# Tuning a minibinder against a DUF2911 protein

Our target was a DUF2911 domain-containing protein from Flavobacteriaceae.

Target sequence: MKVVLSLFLMVSLLSFDVKAQDFSDLDKSPMDVTIIRNDDHSPMARVIYSRPKMNGREIFGKLVPYGEVWRTGANEATEIQIYSDMTIGGQTIPAGTYSLYTIPEKTEWTIILNKAQNQWGAYNYDADKDLLRIKAPARKAAAPIEDLSIAFQPIDGGANLLMGWENTYVELPLKNTK

Starting binder: DDPAEDEALFARLARKDLDAEFLFDALLAETKGSSDEAFLKLSAAFLRKRFPGISPEDAAQAQRFMLRQHLKKR

Here is the predicted structure of the unmutated complex.
Amino acid sequence: MKVVLSLFLMVSLLSFDVKAQDFSDLDKSPMDVTIIRNDDHSPMARVIYSRPKMNGREIFGKLVPYGEVWRTGANEATEIQIYSDMTIGGQTIPAGTYSLYTIPEKTEWTIILNKAQNQWGAYNYDADKDLLRIKAPARKAAAPIEDLSIAFQPIDGGANLLMGWENTYVELPLKNTK
Amino acid sequence: DDPAEDEALFARLARKDLDAEFLFDALLAETKGSSDEAFLKLSAAFLRKRFPGISPEDAAQAQRFMLRQHLKKR
């Protein structure tokens, strides 16, 4: 009886020293969100993405091969949420959340909205789930863009989505269906 | 042998290394059409360089994920 009780107390004390939580450091390519709102402050669209940095590396045509489907970021594939039906590339895209893949090329990118969600990378990319494929000119950035940057600019009747990294950016207008 | 668990392991390793996923994507692009044997040698070297101290079990699991991606693009 005494020996068994002492063993239980010793195991209990050792268990007490174990921490209950373990908070991780930031990912090397931190996750970020950019949002654009309507005039009434309701959300219009948002993008969630992981932001890799150049860190002295050559990106397009090297670390991000040309002609290949890319998660448009690091880690999880970039996602865009649209809070109402919008016209994008001349098509009505329903409200919802979509994976935002791209195919970088030297003079143009293909921008892809895909019905799959919660994807890591582009390794399970399924073209049968594409809703939209739009070619956009690869424009020269005014200065090197160290961190992958996705932003919205308000435009008449919607927003312009900008995506840039290294020396390149592309644009994609999102129009309200009104 | 679960492809989703293999992917999850590689994803966990990659999020803590600035270069791993980008270098793997470049490796896949450069080895398109290469033999499985050549890819196994290159992927093993990749894992040793990017993840020093990786256990043999985790390395085998990560390599299964990498090989599956190579076979899709072959």

Nothing here was measured experimentally; every structure and every effect on binding is a computational prediction.

## 1. R15D+D19Q+L28V

We began with R15D+D19Q+L28V, which was predicted to be strongly deleterious. The binder could no longer be placed reliably. Its R15 had formed salt bridges with target D27 and E76, and its D19 with target R57, while its L28 only grazed target Y123. An aspartate facing acidic partners was a plausible culprit, but this design could not separate the changes.

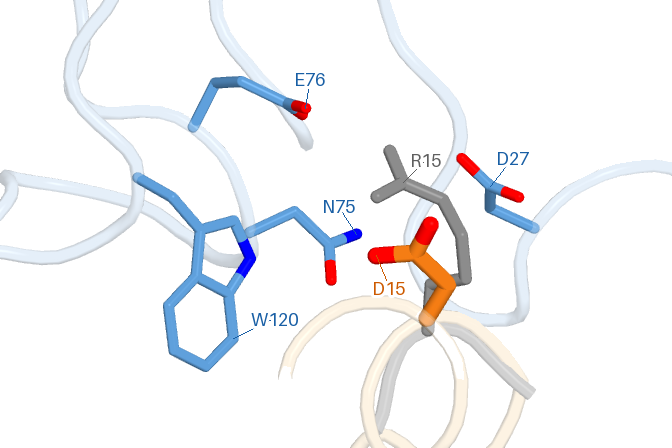
R15D, laid onto the earlier pose, near target D27, N75, E76 and W120, with the old side chain gray, the new one orange and target residues blue. In every panel, a dashed line is a polar contact in that particular model; some don't hold up in repeat predictions, and the text doesn't count them.

## 2. D25E

With D25E, the modelled interaction got weaker. In the binder's second helix, glutamate kept aspartate's salt bridge to target R71 and its hydrogen bond to target Y123. Nearby, binder E21 traded contact with target A74 for W120. Perhaps the extra methylene crowded its neighbour. We stayed with the starting binder.

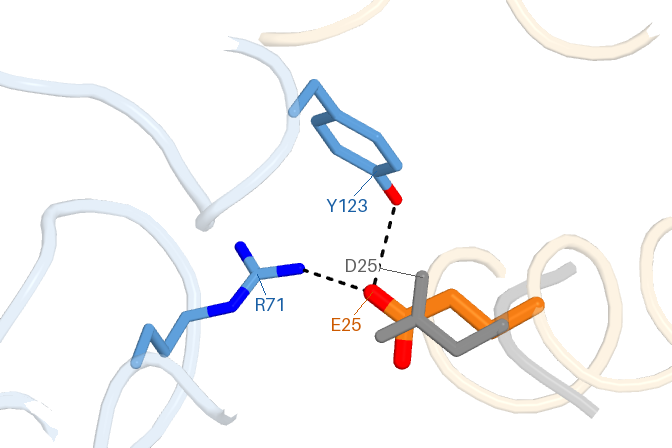
D25E beside target R71 and Y123.

## 3. R15S

R15S, in the first helix, was predicted to be deleterious. Serine preserved the backbone hydrogen bond to target K28, but gave up the salt bridges to target D27 and E76 and the contact with N75. At this stage, a long, positive side chain seemed useful against that acidic patch.

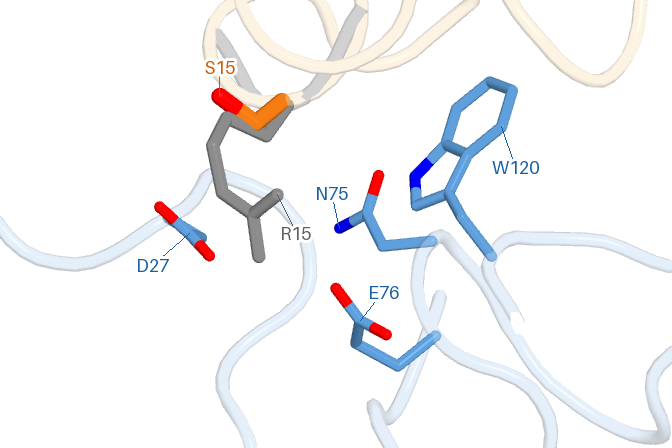
R15S with target D27, N75, E76 and W120.

## 4. F10L

Next came F10L, and the modelled interaction became much weaker, with no dependable binding arrangement. Binder F10, also in the first helix, had rested against target W120. Leucine is hydrophobic too, so the result suggested that phenylalanine's size or flat aromatic face mattered.

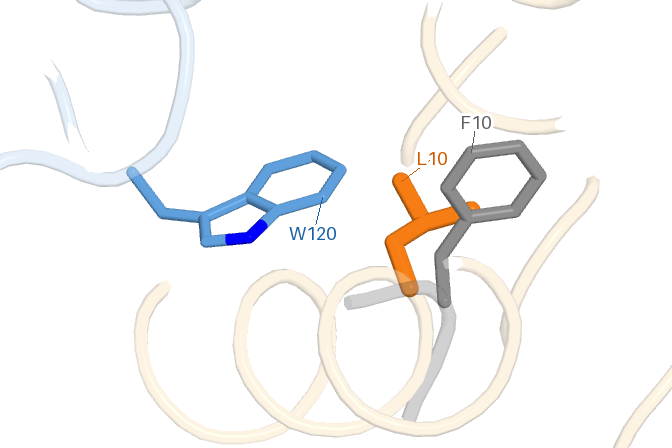
F10L next to target W120.

## 5. A14R

A14R was predicted to be highly deleterious, and it too left the binder's position uncertain. One helical turn beyond F10, binder A14 had touched the same target W120. An alanine in contact often marks a tight space, and arginine was probably too large for it.

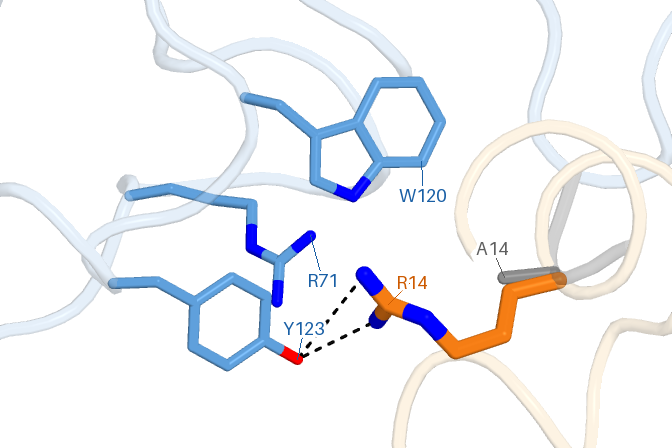
A14R among target R71, W120 and Y123.

## 6. R15H+L18F+L28V

The combination R15H+L18F+L28V greatly weakened the modelled interaction, and no trustworthy complex emerged. Histidine would be a poor substitute in the salt bridges of binder R15. Phenylalanine also added bulk to the binder loop where L18 had met target K28, K53, N55 and R57. We could not assign the blame, and the starting binder remained the working design.

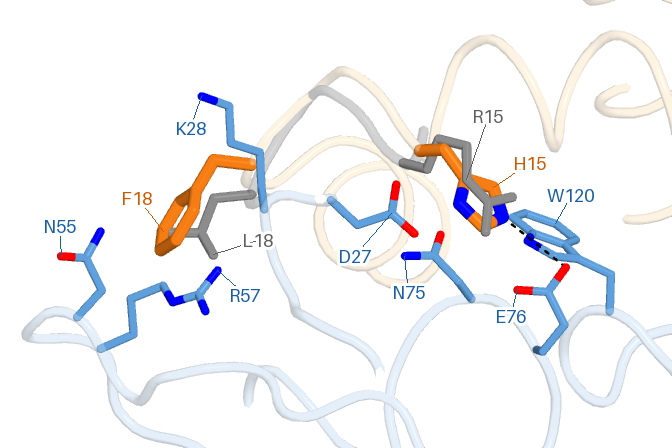
R15H and L18F, with nearby target residues including D27, K28, R57 and E76.

## 7. L18E

L18E was predicted to be beneficial. In that same loop, glutamate kept the contact with target K28 and formed a salt bridge to target R57, where leucine had offered packing and a backbone hydrogen bond. An acid plausibly suited these basic neighbours better, even though binder R15 and K72 lost hydrogen bonds to target K28 and N124, respectively. This became the working design.

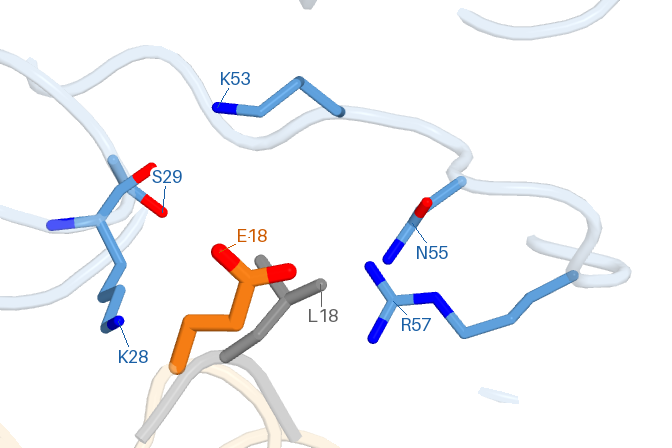
L18E facing target K28, S29, K53, N55 and R57.

## 8. F10E+E18R+A29I

For F10E+E18R+A29I, the modelled interaction was far weaker, with no convincing placement. Think of what changed: the binder lost its aromatic ring against target W120, put a positive charge near target K28 and R57, and enlarged the residue touching target P65. Any of these could have contributed.

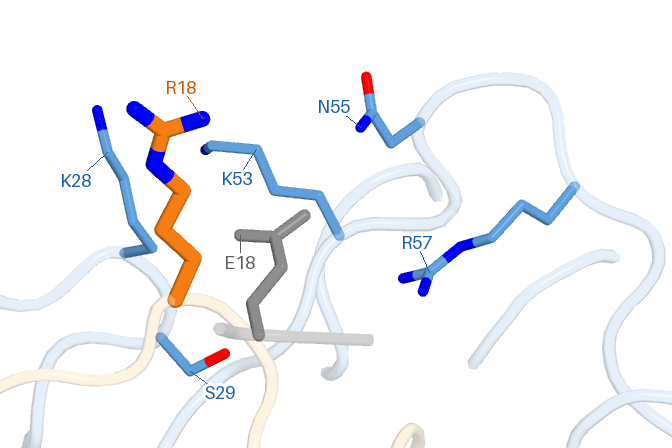
E18R near target K28, S29, K53, N55 and R57.

## 9. Q69Y

Q69Y, in the fourth helix, was predicted to be deleterious. Tyrosine lay against target Y123 just as glutamine had, so the ring found no new partner. Meanwhile, binder E7 lost its packing with target W120. A small shift of the binder was possible, but the contacts offered no firm explanation.

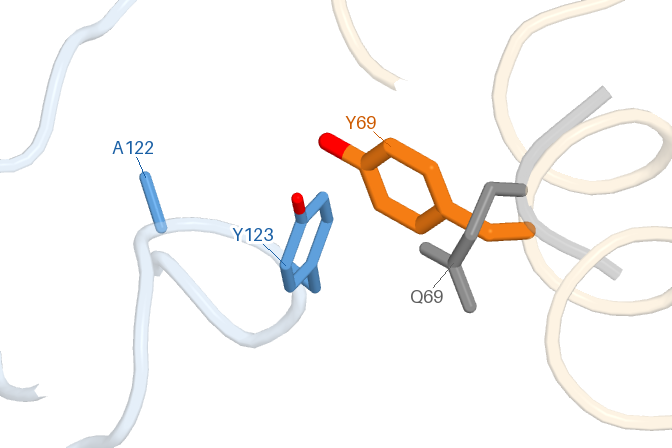
Q69Y alongside target A122 and Y123.

## 10. E7A+E21V+L23M

E7A+E21V+L23M made the modelled interaction much weaker. Binder A7 no longer reached target W120 or N124. Binder V21 touched target W120, giving up glutamate's salt bridge to R71 and its contacts with A74 and N75. Binder M23, like leucine, only brushed target L63. Binder E18 also moved near the like-charged target D27, while gaining backbone hydrogen bonds from target K28 and S29. No single cause could be isolated.

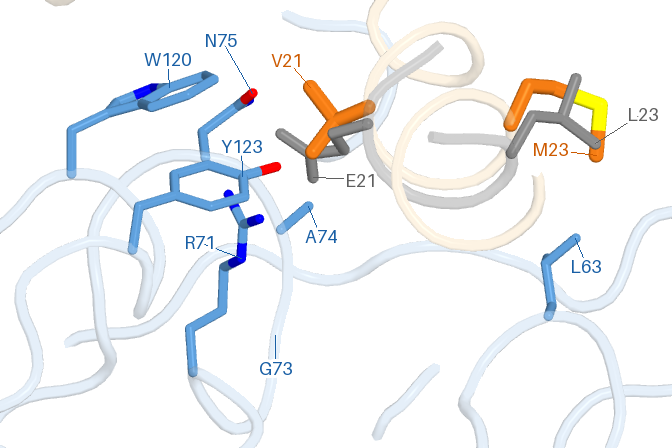
E21V and L23M, with surrounding target residues including L63, R71, A74 and W120.

## 11. E7R+A11K+F24H

The prediction for E7R+A11K+F24H was strongly deleterious, and the complex was poorly defined. Binder E7 and A11 had both bordered target W120, while binder F24 had leaned on target Y123. Long, charged side chains and a more polar ring may have disrupted this aromatic region, though their separate effects were unknown.

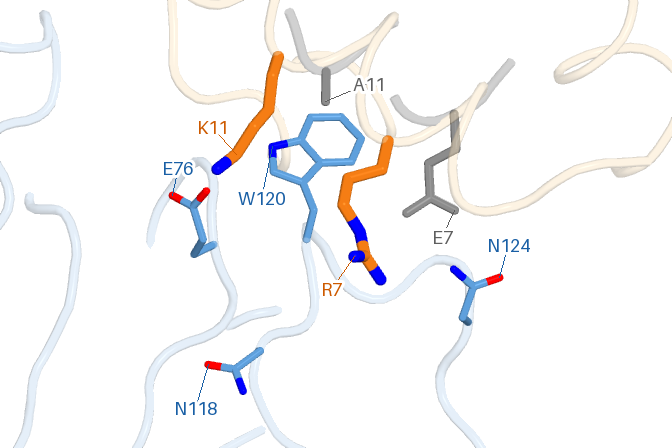
E7R and A11K, laid onto the earlier pose, near target E76, N118, W120 and N124.

## 12. D19W

D19W was predicted to be neutral. At the start of the second helix, tryptophan still lay against target R57, but without the salt bridge. Binder E18 gained a backbone hydrogen bond to R57 and lost contact with target K28, while binder K72 regained its bond to target N124. These exchanges may have balanced out. We kept D19.

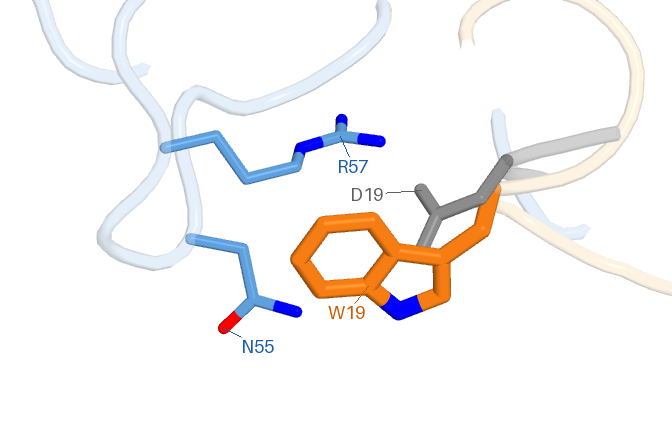
D19W beside target N55 and R57.

## 13. A29V

With A29V, the modelled interaction got stronger. Alanine, in the binder's second helix, had touched only target P65; valine reached target E68 as well. The added methyl groups probably filled a little spare room. A29V joined L18E in the working design.

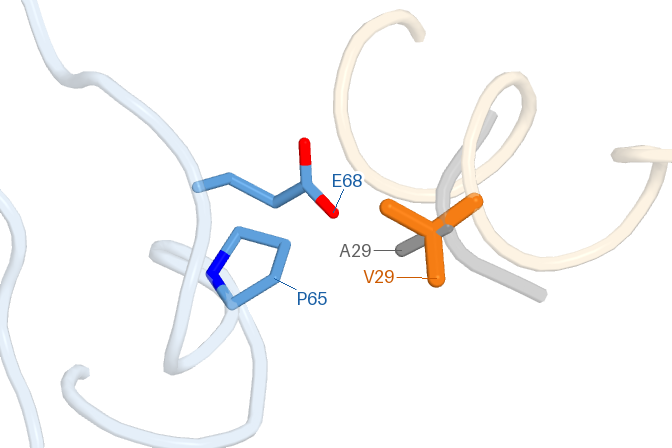
A29V against target P65 and E68.

## 14. V29I

Would a larger residue do more? V29I was predicted to be deleterious. Isoleucine touched the same target residues, P65 and E68, so the contacts did not reveal why. Since valine outperformed both alanine and isoleucine, we could infer a narrow size preference, and valine stayed.

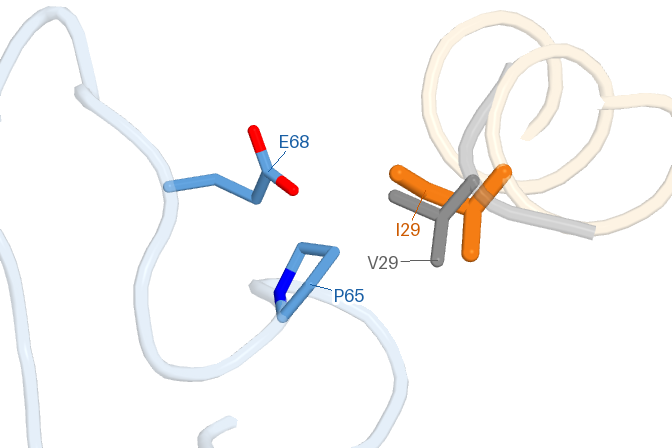
V29I at target P65 and E68.

## 15. E7M

E7M left the modelled interaction essentially unchanged. In the first helix, methionine exchanged glutamate's hydrogen bond to target N124 for packing against target W120 and Y123, while binder F65 lost contact with W120. The position apparently accepted either polar or hydrophobic contact. We retained E7.

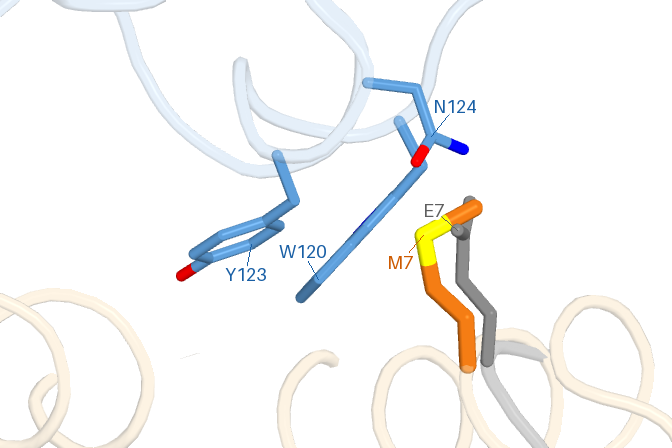
E7M near target W120, Y123 and N124.

## 16. A38E

The predicted effect of A38E was neutral. This position lay in the binder's third helix, and neither alanine nor glutamate made lasting contact with the target. The new charge presumably had little to act on, and it was not carried forward.

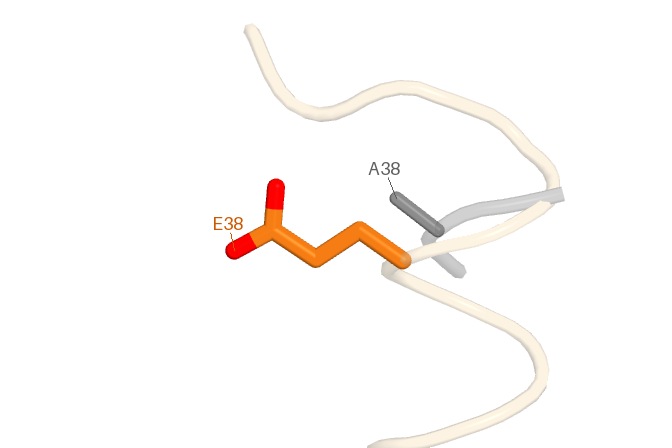
A38E, with no target residue close enough to be drawn.

## 17. E21P+F24L+S43A

E21P+F24L+S43A was predicted to be beneficial. Binder P21 met target W120, replacing glutamate's interactions with R71, A74 and N75. Binder L24 maintained contact with target Y123, and binder position 43 remained away from the interface. Binder E18 let go of target N55 and settled against D27, despite their like charges, with a hydrogen bond to the K28 backbone. Binder R15 lost its packing with target D27 and N75.

Proline often fits near the start of a helix and may have steadied this one, but no change was tested alone. Notice that design 10 also surrendered the salt bridge at position 21, so that loss did not by itself decide the outcome. All three changes entered the working design.

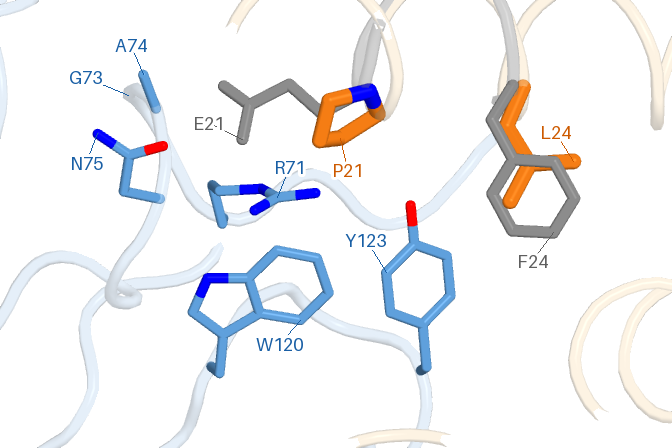
E21P and F24L, with nearby target residues including R71, A74, W120 and Y123.

## 18. E18Y

E18Y made the modelled interaction far weaker. By now, binder E18 was hydrogen bonding to target S29 and to the backbone of K28 and S29. Tyrosine lost those bonds and simply lay against target K28 and K53. Binder R15 recovered contacts with target D27 and K28, but binder P21 came away from target W120. The bulky ring may have displaced the loop, and we kept glutamate.

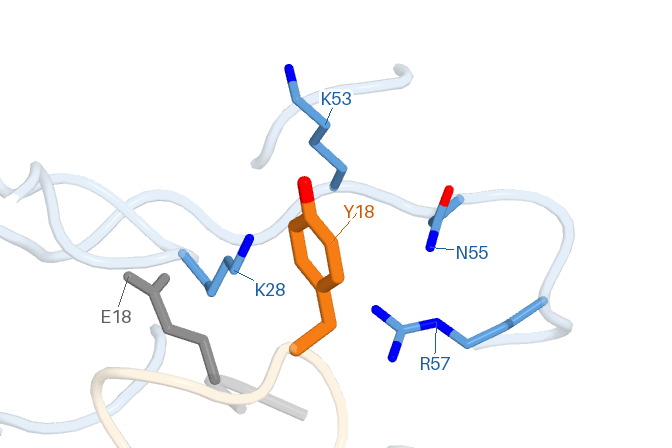
E18Y, with the old binder laid onto the new pose, near target K28, K53, N55 and R57.

## What this target favored

The best binder was design 17, carrying L18E+E21P+F24L+A29V+S43A. Its modelled interaction was much stronger than the starting binder's, and its interface was predicted with confidence.

Final binder: DDPAEDEALFARLARKDEDAPFLLDALLVETKGSSDEAFLKLAAAFLRKRFPGISPEDAAQAQRFMLRQHLKKR

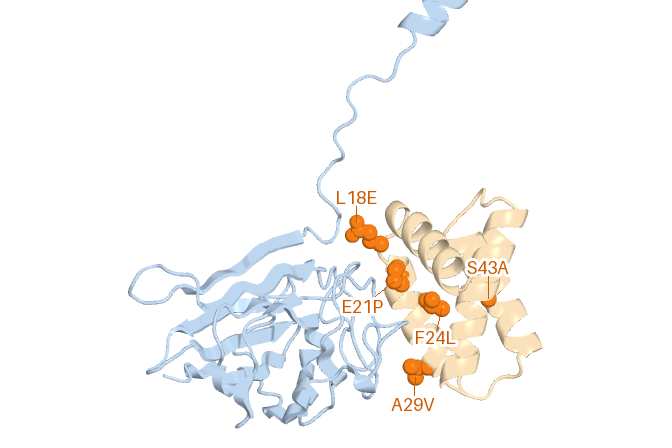
The whole final complex, with the target pale blue, the binder pale orange and side chains that differ from the start shown as orange spheres.

So what should you take away? The predictions favored a close fit around target W120, supplied by aromatic F10 and compact A11, A14 and P21 on the binder. Target Y123 was surrounded by binder L24, D25, F65, Q69 and K72, with the short acid D25 also pairing with target R71. Binder F22 sat in a hydrophobic site formed by target P52, L63, V64, A74 and W165, and binder K73 paired with target E68, although neither was ever varied.

At binder position 18, the predictions favored glutamate, whose partners shifted from target R57 to the K28 and S29 region as the design evolved. At position 29, they favored valine against target P65 and E68. Binder positions 7, 19 and 38 tolerated the single substitutions tried. Arginine beat serine at position 15 early on, although it made no steady contact in the final complex.

The predictions argued against shrinking binder F10 to leucine, crowding position 14 with arginine, lengthening D25 or V29, and placing tyrosine at 18 or 69. Against this target, a side chain that kept the same partners could still be predicted to bind less well when it was just one carbon larger.